# Editing a nanobody against a Microbacterium DUF1643 protein

The target is a DUF1643 domain-containing protein from an unclassified Microbacterium.

Target sequence: MPGLTKRGKYTRRLLAILANPSLDQYSRTARRVQAAGTLLGFPDITIANLFAEPSKSSRDIRLLGCDRHGWLKARDLISRELRSADAVLLGFGTIPVSGLAKAHLDDQKAWLRRQLELASHAYVWQVGNARHPSRWHQYLSDRHGRTSGGTFEERLVEQLRQVPISDALSA

Starting nanobody, numbered sequentially along the chain: QVQLQESGGGLVQAGGSLRLSCAVSGITVENSTMYWYRQAPGKQRELVAIILGYNGTRYADSAKGRFTISRDNTKNTVYLQMDNLKPEDTAVYYCNARFAYERYWGQGTQVTVSS

Structure prediction before any mutation:
Amino acid sequence: MPGLTKRGKYTRRLLAILANPSLDQYSRTARRVQAAGTLLGFPDITIANLFAEPSKSSRDIRLLGCDRHGWLKARDLISRELRSADAVLLGFGTIPVSGLAKAHLDDQKAWLRRQLELASHAYVWQVGNARHPSRWHQYLSDRHGRTSGGTFEERLVEQLRQVPISDALSA
Amino acid sequence: QVQLQESGGGLVQAGGSLRLSCAVSGITVENSTMYWYRQAPGKQRELVAIILGYNGTRYADSAKGRFTISRDNTKNTVYLQMDNLKPEDTAVYYCNARFAYERYWGQGTQVTVSS
Repeated sequence: MPGLTKRGKYTRRLLAILANPSLDQYSRTARRVQAAGTLLGFPDITIANLFAEPSKSSRDIRLLGCDRHGWLKARDLISRELRSADAVLLGFGTIPVSGLAKAHLDDQKAWLRRQLELASHAYVWQVGNARHPSRWHQYLSDRHGRTSGGTFEERLVEQLRQVPISDALSA
Repeated sequence: QVQLQESGGGLVQAGGSLRLSCAVSGITVENSTMYWYRQAPGKQRELVAIILGYNGTRYADSAKGRFTISRDNTKNTVYLQMDNLKPEDTAVYYCNARFAYERYWGQGTQVTVSS
């Protein structure tokens, strides 16, 4: 049985915290998070979200995010996964909310920062300013003055950045 | 203040080996992305190897199979083991760290491979 001979080895896990579940782009998002995990030496990934209700567009969170339920539901998974995470990647991007939903988002980020501190994660990984993995290819594509073409992974390595949580989750 | 200091360079015969060290202070290699670059006379500086995360490693094609990047977090030091050296590997080798939003460079160590 493959892998059984390596039982007893601790497998490193990356927890990626994104915005909300995507029904249309899940496999692409998961593949890109897996690529980052592999590059960083975390072969296992888990994806969690700041908001637990799935949507097909960002407009859904503008409305659904006014209710606390989706934000609070997301906290249970994040808390559980943080207890076993070896590293954390933030990829929730810019979440296009205002009014009450914005207030809940701000509360969620403040809550997350406290959870990261309690779990002793002083640093987090990100691309750009917590850019969502669905946007990594566009962010990484820079043909201006390129000296090598580079694969997606080669460009991703240069843009994966570990930063203090105070910088990543400040207001 | 952040300091990176390379050592271990020198003159070696083709086919030989060297181990470069980069002693780091002011930041931790564990929380940094660490690089080795090299620059031969009259050439552009080029990437040789990267170590990041939990021992994730990447190598330039010219280094694959011959060079190994590693680190010792307790000594806050990064290494480049270079085996089967060729005259084309002659260059000044630089350690580089990316920590948060900054990059830091060492002064370099000369590696000369004679035929």

All structures and outcomes here come from comparing computed models of the complex, and none is measured.

## The CDRs around target E158 and L40

The first mutant is S32D/R98L. In CDR1, S32 only grazes target Q162, while R98 in CDR3 engages target E158 through a salt bridge and a backbone hydrogen bond, close to the like-charged R161. The pair is predicted to weaken binding greatly, and the starting sequence remains the working design. No reliable pose emerges. Leucine cannot replace arginine's polar bonds, a plausible cause, though the aspartate may share the blame.

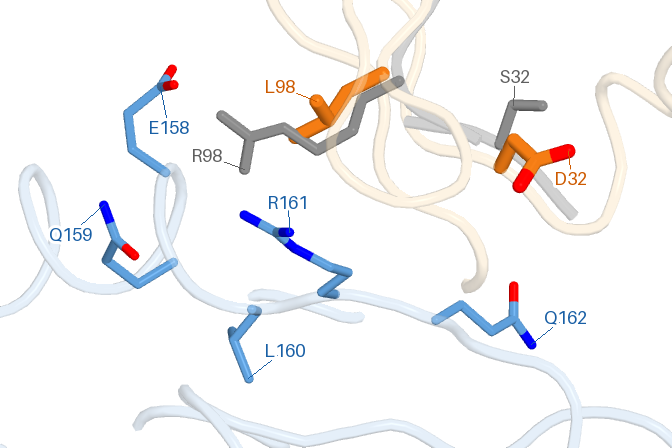
S32D/R98L overlaid on the earlier pose near target E158, R161 and Q162, with old side chains gray, new ones orange and target residues blue. Dashes in these pictures mark polar contacts in a single prediction; only those that persist from model to model count as bonds in the text.

N31L/L52R changes a CDR1 asparagine resting against target Y123 and a CDR2 leucine resting against target L40. This is a far poorer predicted binder and is dropped. The model cannot place it confidently; putting a charge into a leucine–leucine contact is one likely cost.

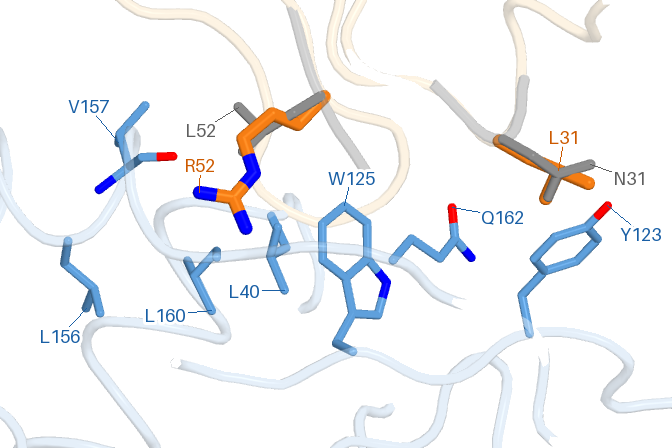
N31L/L52R overlaid on the earlier pose near target L40 and Y123.

T33L acts alone on a CDR1 threonine that just reaches target L160. It is predicted to be strongly deleterious, so threonine stays. With no dependable pose to inspect, I can only infer that the larger leucine lacks room.

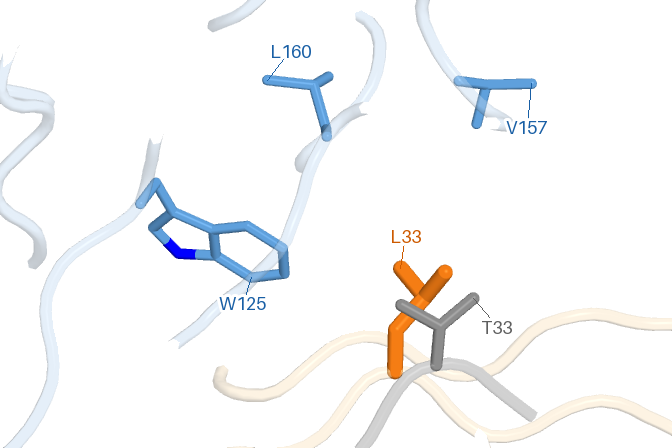
T33L beside target W125, V157 and L160.

## CDR2 and the CDR3 loop

Next comes Y54F/E102D. In CDR2, Y54 lies against target R12 and F42, hydrogen-bonds to R12 and pairs its backbone with that of L40; E102 in CDR3 makes no lasting contact. The mutant is a better predicted binder and becomes the working design. F54 keeps the packing and backbone pairing without the bond to R12, and D102 still has no regular partner. Binder R58 also loses its salt bridge to target E154. The ring apparently matters more than its hydroxyl, but the contacts do not explain the gain or say which edit produces it.

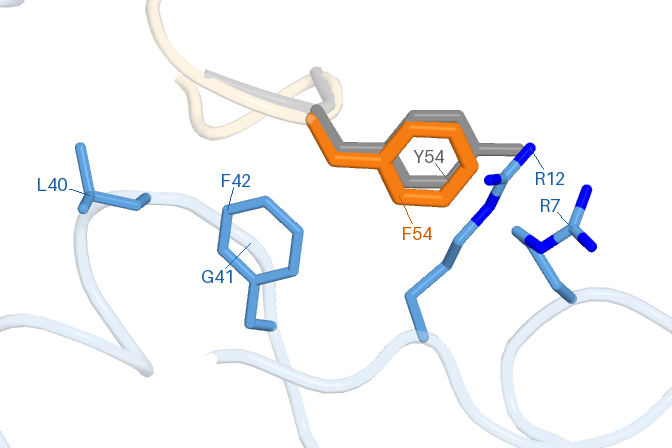
Y54F beside target R12, L40 and F42.

E30K/Y101E reverses a CDR1 charge that skims target Q162 and replaces a CDR3 tyrosine lying across target V163 and D167. Binding is predicted to weaken, and neither edit is kept. K30 remains marginal, while E101 forms a salt bridge with target R161. Binder L52 and R98 pick up packing against target V157 and R161 respectively, but R98 loses its packing with E158 and its bonds to the V157 and L160 backbone. The new ion pair probably cannot repay those losses and the missing ring.

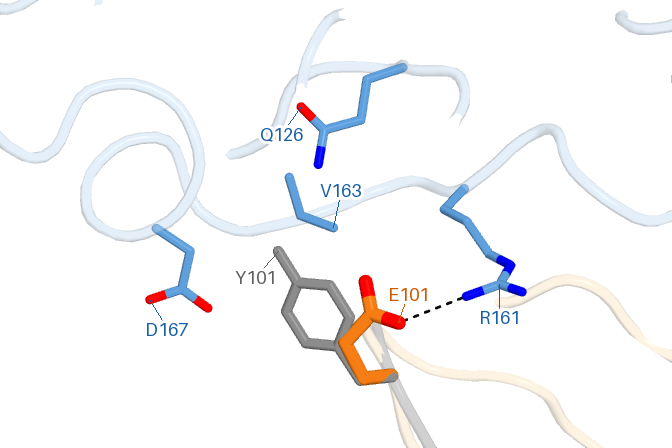
Y101E among target Q126, R161, V163 and D167.

G53Y puts a ring on a CDR2 glycine that sits lightly against target L40 and W125. The result is a much poorer predicted binder, and glycine is retained. No convincing complex forms, suggesting that space is tight or that the loop needs glycine's backbone freedom.

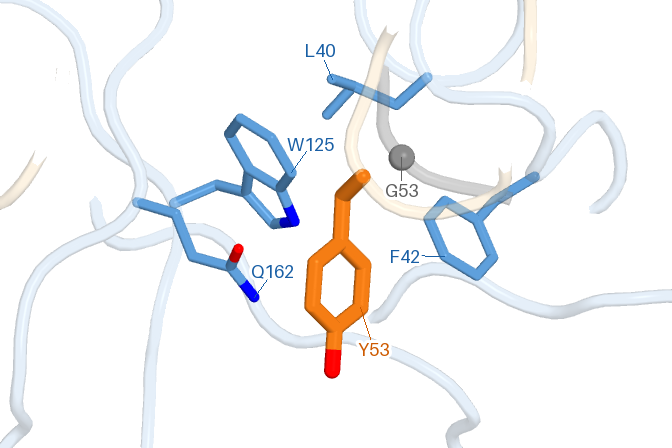
G53Y near target L40, F42 and W125.

## Around target Y123 and Q162

Both residues changed in N31H/F99Y lean on target Y123, one from CDR1 and one from CDR3. Together the edits are predicted to be beneficial, and both enter the working design. H31 now spans target Y123 and Q162, and Y99 adds a hydrogen bond to Y123 while still resting against it. Binder Y101 gains a bond to target Q126, though R98 loses one to the V157 backbone. Polar rings seem to suit this partly polar patch, but neither edit can take sole credit.

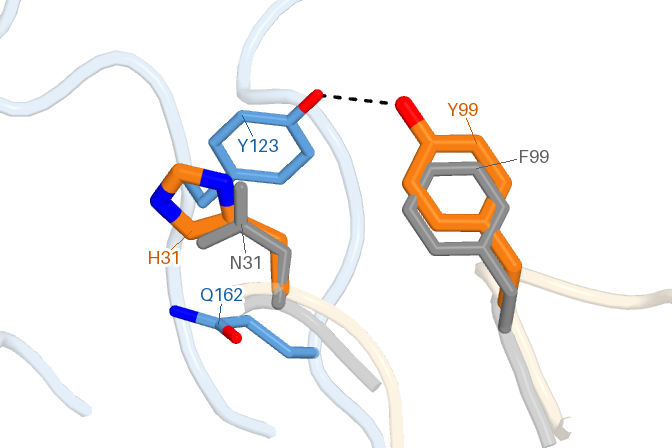
N31H/F99Y beside target Y123 and Q162.

G53N/A100D returns to the glycine by target L40 and W125 and also changes CDR3's A100, whose backbone hydrogen-bonds to target R161. Predicted binding weakens sharply, so the working design stands. The pose is too uncertain to read. Asparagine may disturb position 53 as tyrosine seems to, or aspartate may be repelled by nearby target D167.

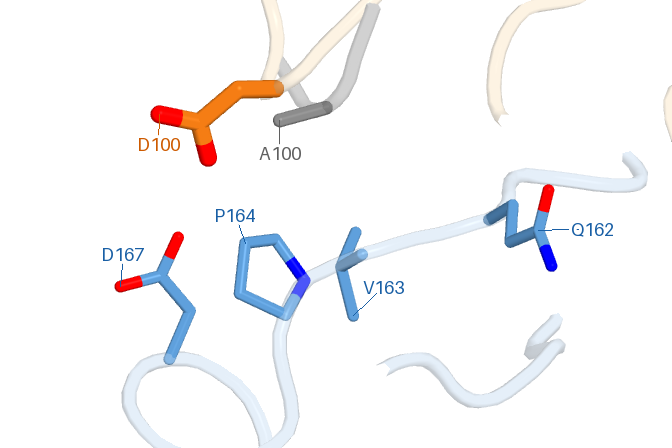
A100D overlaid on the earlier pose near target Q162, V163, P164 and D167.

In S32R/Y35Q, the serine is again the one grazing target Q162, and the CDR1 tyrosine hydrogen-bonds to target E158. This combination is predicted to be highly deleterious and is discarded. It has no trustworthy pose. Glutamine may fall short of E158, or arginine may crowd CDR1.

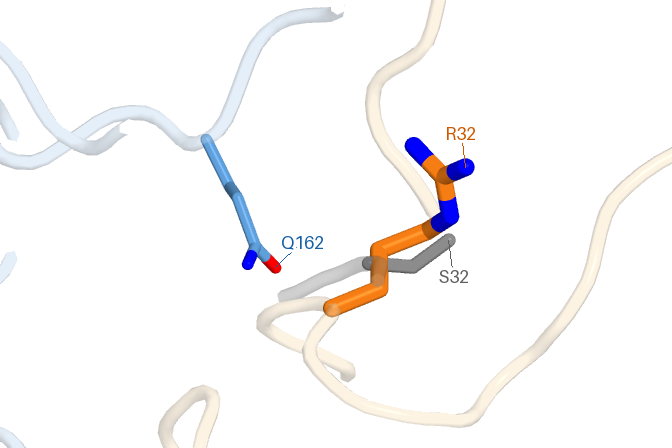
S32R overlaid on the earlier pose near target Q162.

H31S shrinks the histidine that spans target Y123 and Q162. On its own it makes a far poorer predicted binder, so histidine stays. Serine hardly reaches either partner. Since the original asparagine also reaches Y123, the position probably needs enough length to meet that ring.

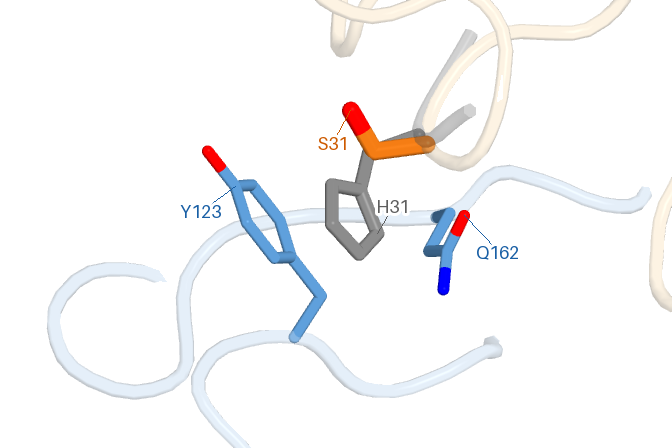
H31S beside target Y123 and Q162.

## Along the target's V157–D167 stretch

R98K exchanges the arginine that binds the side chain and backbone of target E158 while sitting close to R161. The edit is predicted to strengthen binding and joins the working design. Lysine gives up the salt bridge and hydrogen-bonds to the backbone of target V157, E158 and L160. Its compact ammonium group likely fits among these carbonyls at the end of a helix, and it avoids the close approach to R161's positive charge.

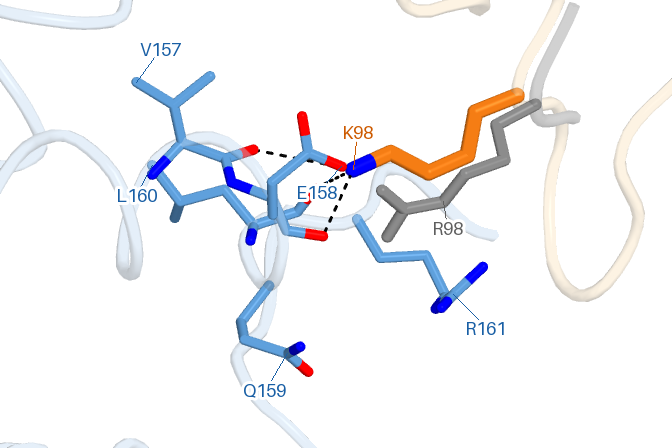
R98K beside target V157, E158, L160 and R161.

E30R/H31F alters the glutamate at the fringe of target Q162 and the histidine that contacts Y123 and Q162, here with a hydrogen bond to the latter. A large loss of binding is predicted, and the pair is set aside. No credible pose is found. Phenylalanine keeps a ring but cannot make that bond, although a positive charge at position 30 could also contribute.

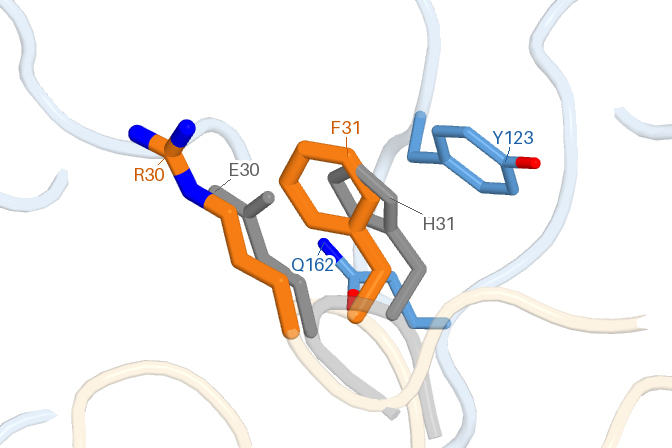
E30R/H31F overlaid on the earlier pose near target Y123 and Q162.

A100M/Y101L changes neighbors in CDR3. The backbone of A100 bonds to target R161 and Q162, while Y101 bonds to Q126 and covers R161, V163 and D167. The mutant is a much poorer predicted binder and is not carried forward. M100 touches target P164 but loses the backbone bonds, and L101 retains only R161. Binder K98 loses its hold on target V157 and L160, and Y99 its packing with Y123, so the whole loop probably shifts.

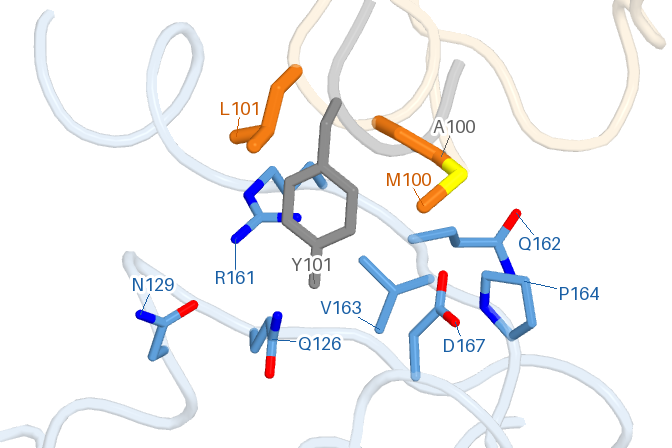
A100M/Y101L near target Q126, R161, Q162, V163 and P164.

K98Q removes the charge from the lysine bonded to the backbone of target V157, E158 and L160. It is predicted to be deleterious, and lysine is kept. Glutamine only brushes target R161, binder Y35 lets go of target E158, and Y101 no longer lies against R161. A neutral amide seems a poor substitute for a cation among these carbonyls.

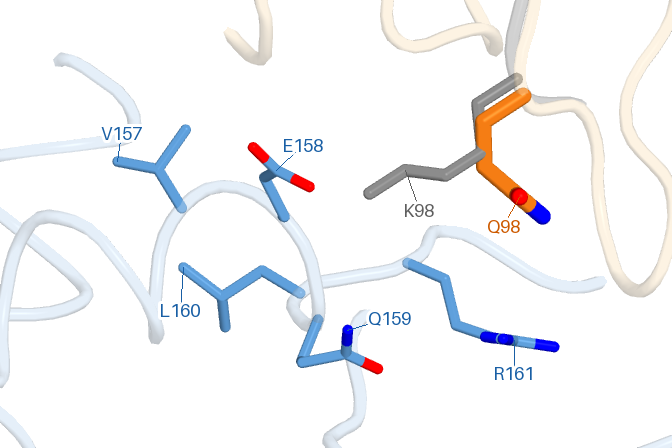
K98Q beside target V157, E158, L160 and R161.

Y35V/Y99D replaces tyrosines that each rest on and hydrogen-bond to a target residue, E158 and Y123 respectively. This is predicted to weaken binding severely, leaving the working design unchanged. Neither new residue holds a contact. Binder A100 gains packing with target V163 and Y101 a bond to D167, but Y101 leaves R161 and K98 loses its bonds to V157 and L160. Both replacements are probably too short, though their effects cannot be separated.

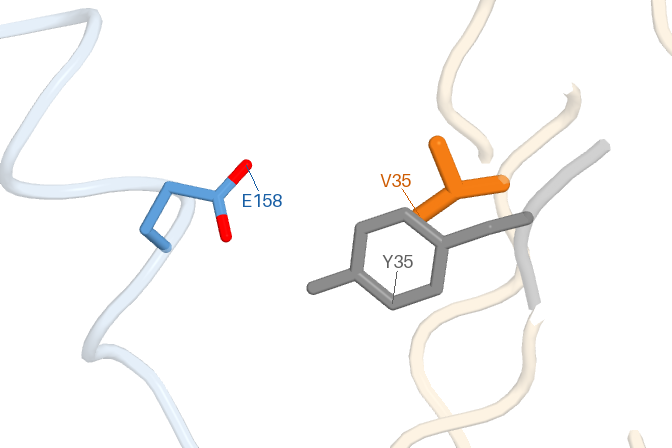
Y35V beside target E158.

## What the target wants from a binder

The best design carries N31H/Y54F/R98K/F99Y/E102D. It is a far better predicted binder than the start, with a confidently modelled interface.

Final sequence: QVQLQESGGGLVQAGGSLRLSCAVSGITVEHSTMYWYRQAPGKQRELVAIILGFNGTRYADSAKGRFTISRDNTKNTVYLQMDNLKPEDTAVYYCNAKYAYDRYWGQGTQVTVSS

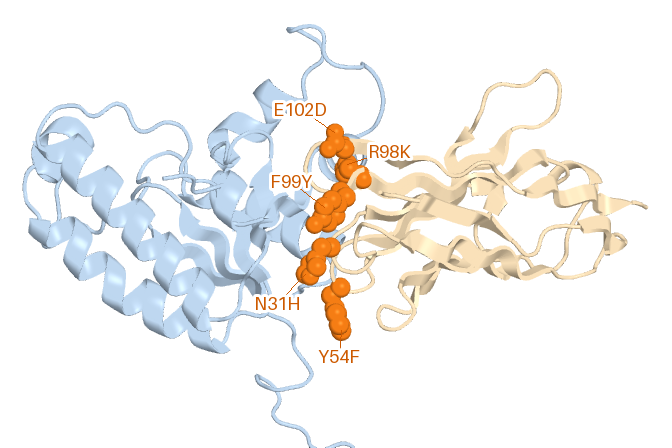
The final complex, with the target pale blue, the binder pale orange and side chains that differ from the start as orange spheres.

The predictions favor a compact cation at binder position 98, facing the backbone of target V157, E158 and L160: lysine does better than arginine or glutamine. They also favor rings that can hydrogen-bond, with binder H31 and Y99 at target Y123, Y35 at E158, and Y101 between Q126 and V163. Binder A100 contributes through its backbone, and R103, never edited, forms a salt bridge with target E158.

On the CDR2 side, binder I50, L52, F54 and R58 cover a largely hydrophobic patch of target L39, L40, F42 and V157. The ring at binder position 54 needs no hydroxyl.

The clearest things to avoid are added bulk at binder T33 or G53 and a side chain as short as serine at 31. Replacing S32, Y35, L52, A100 or Y101, or putting a positive charge at 30, also fares poorly in the predictions, but that evidence comes only from paired edits.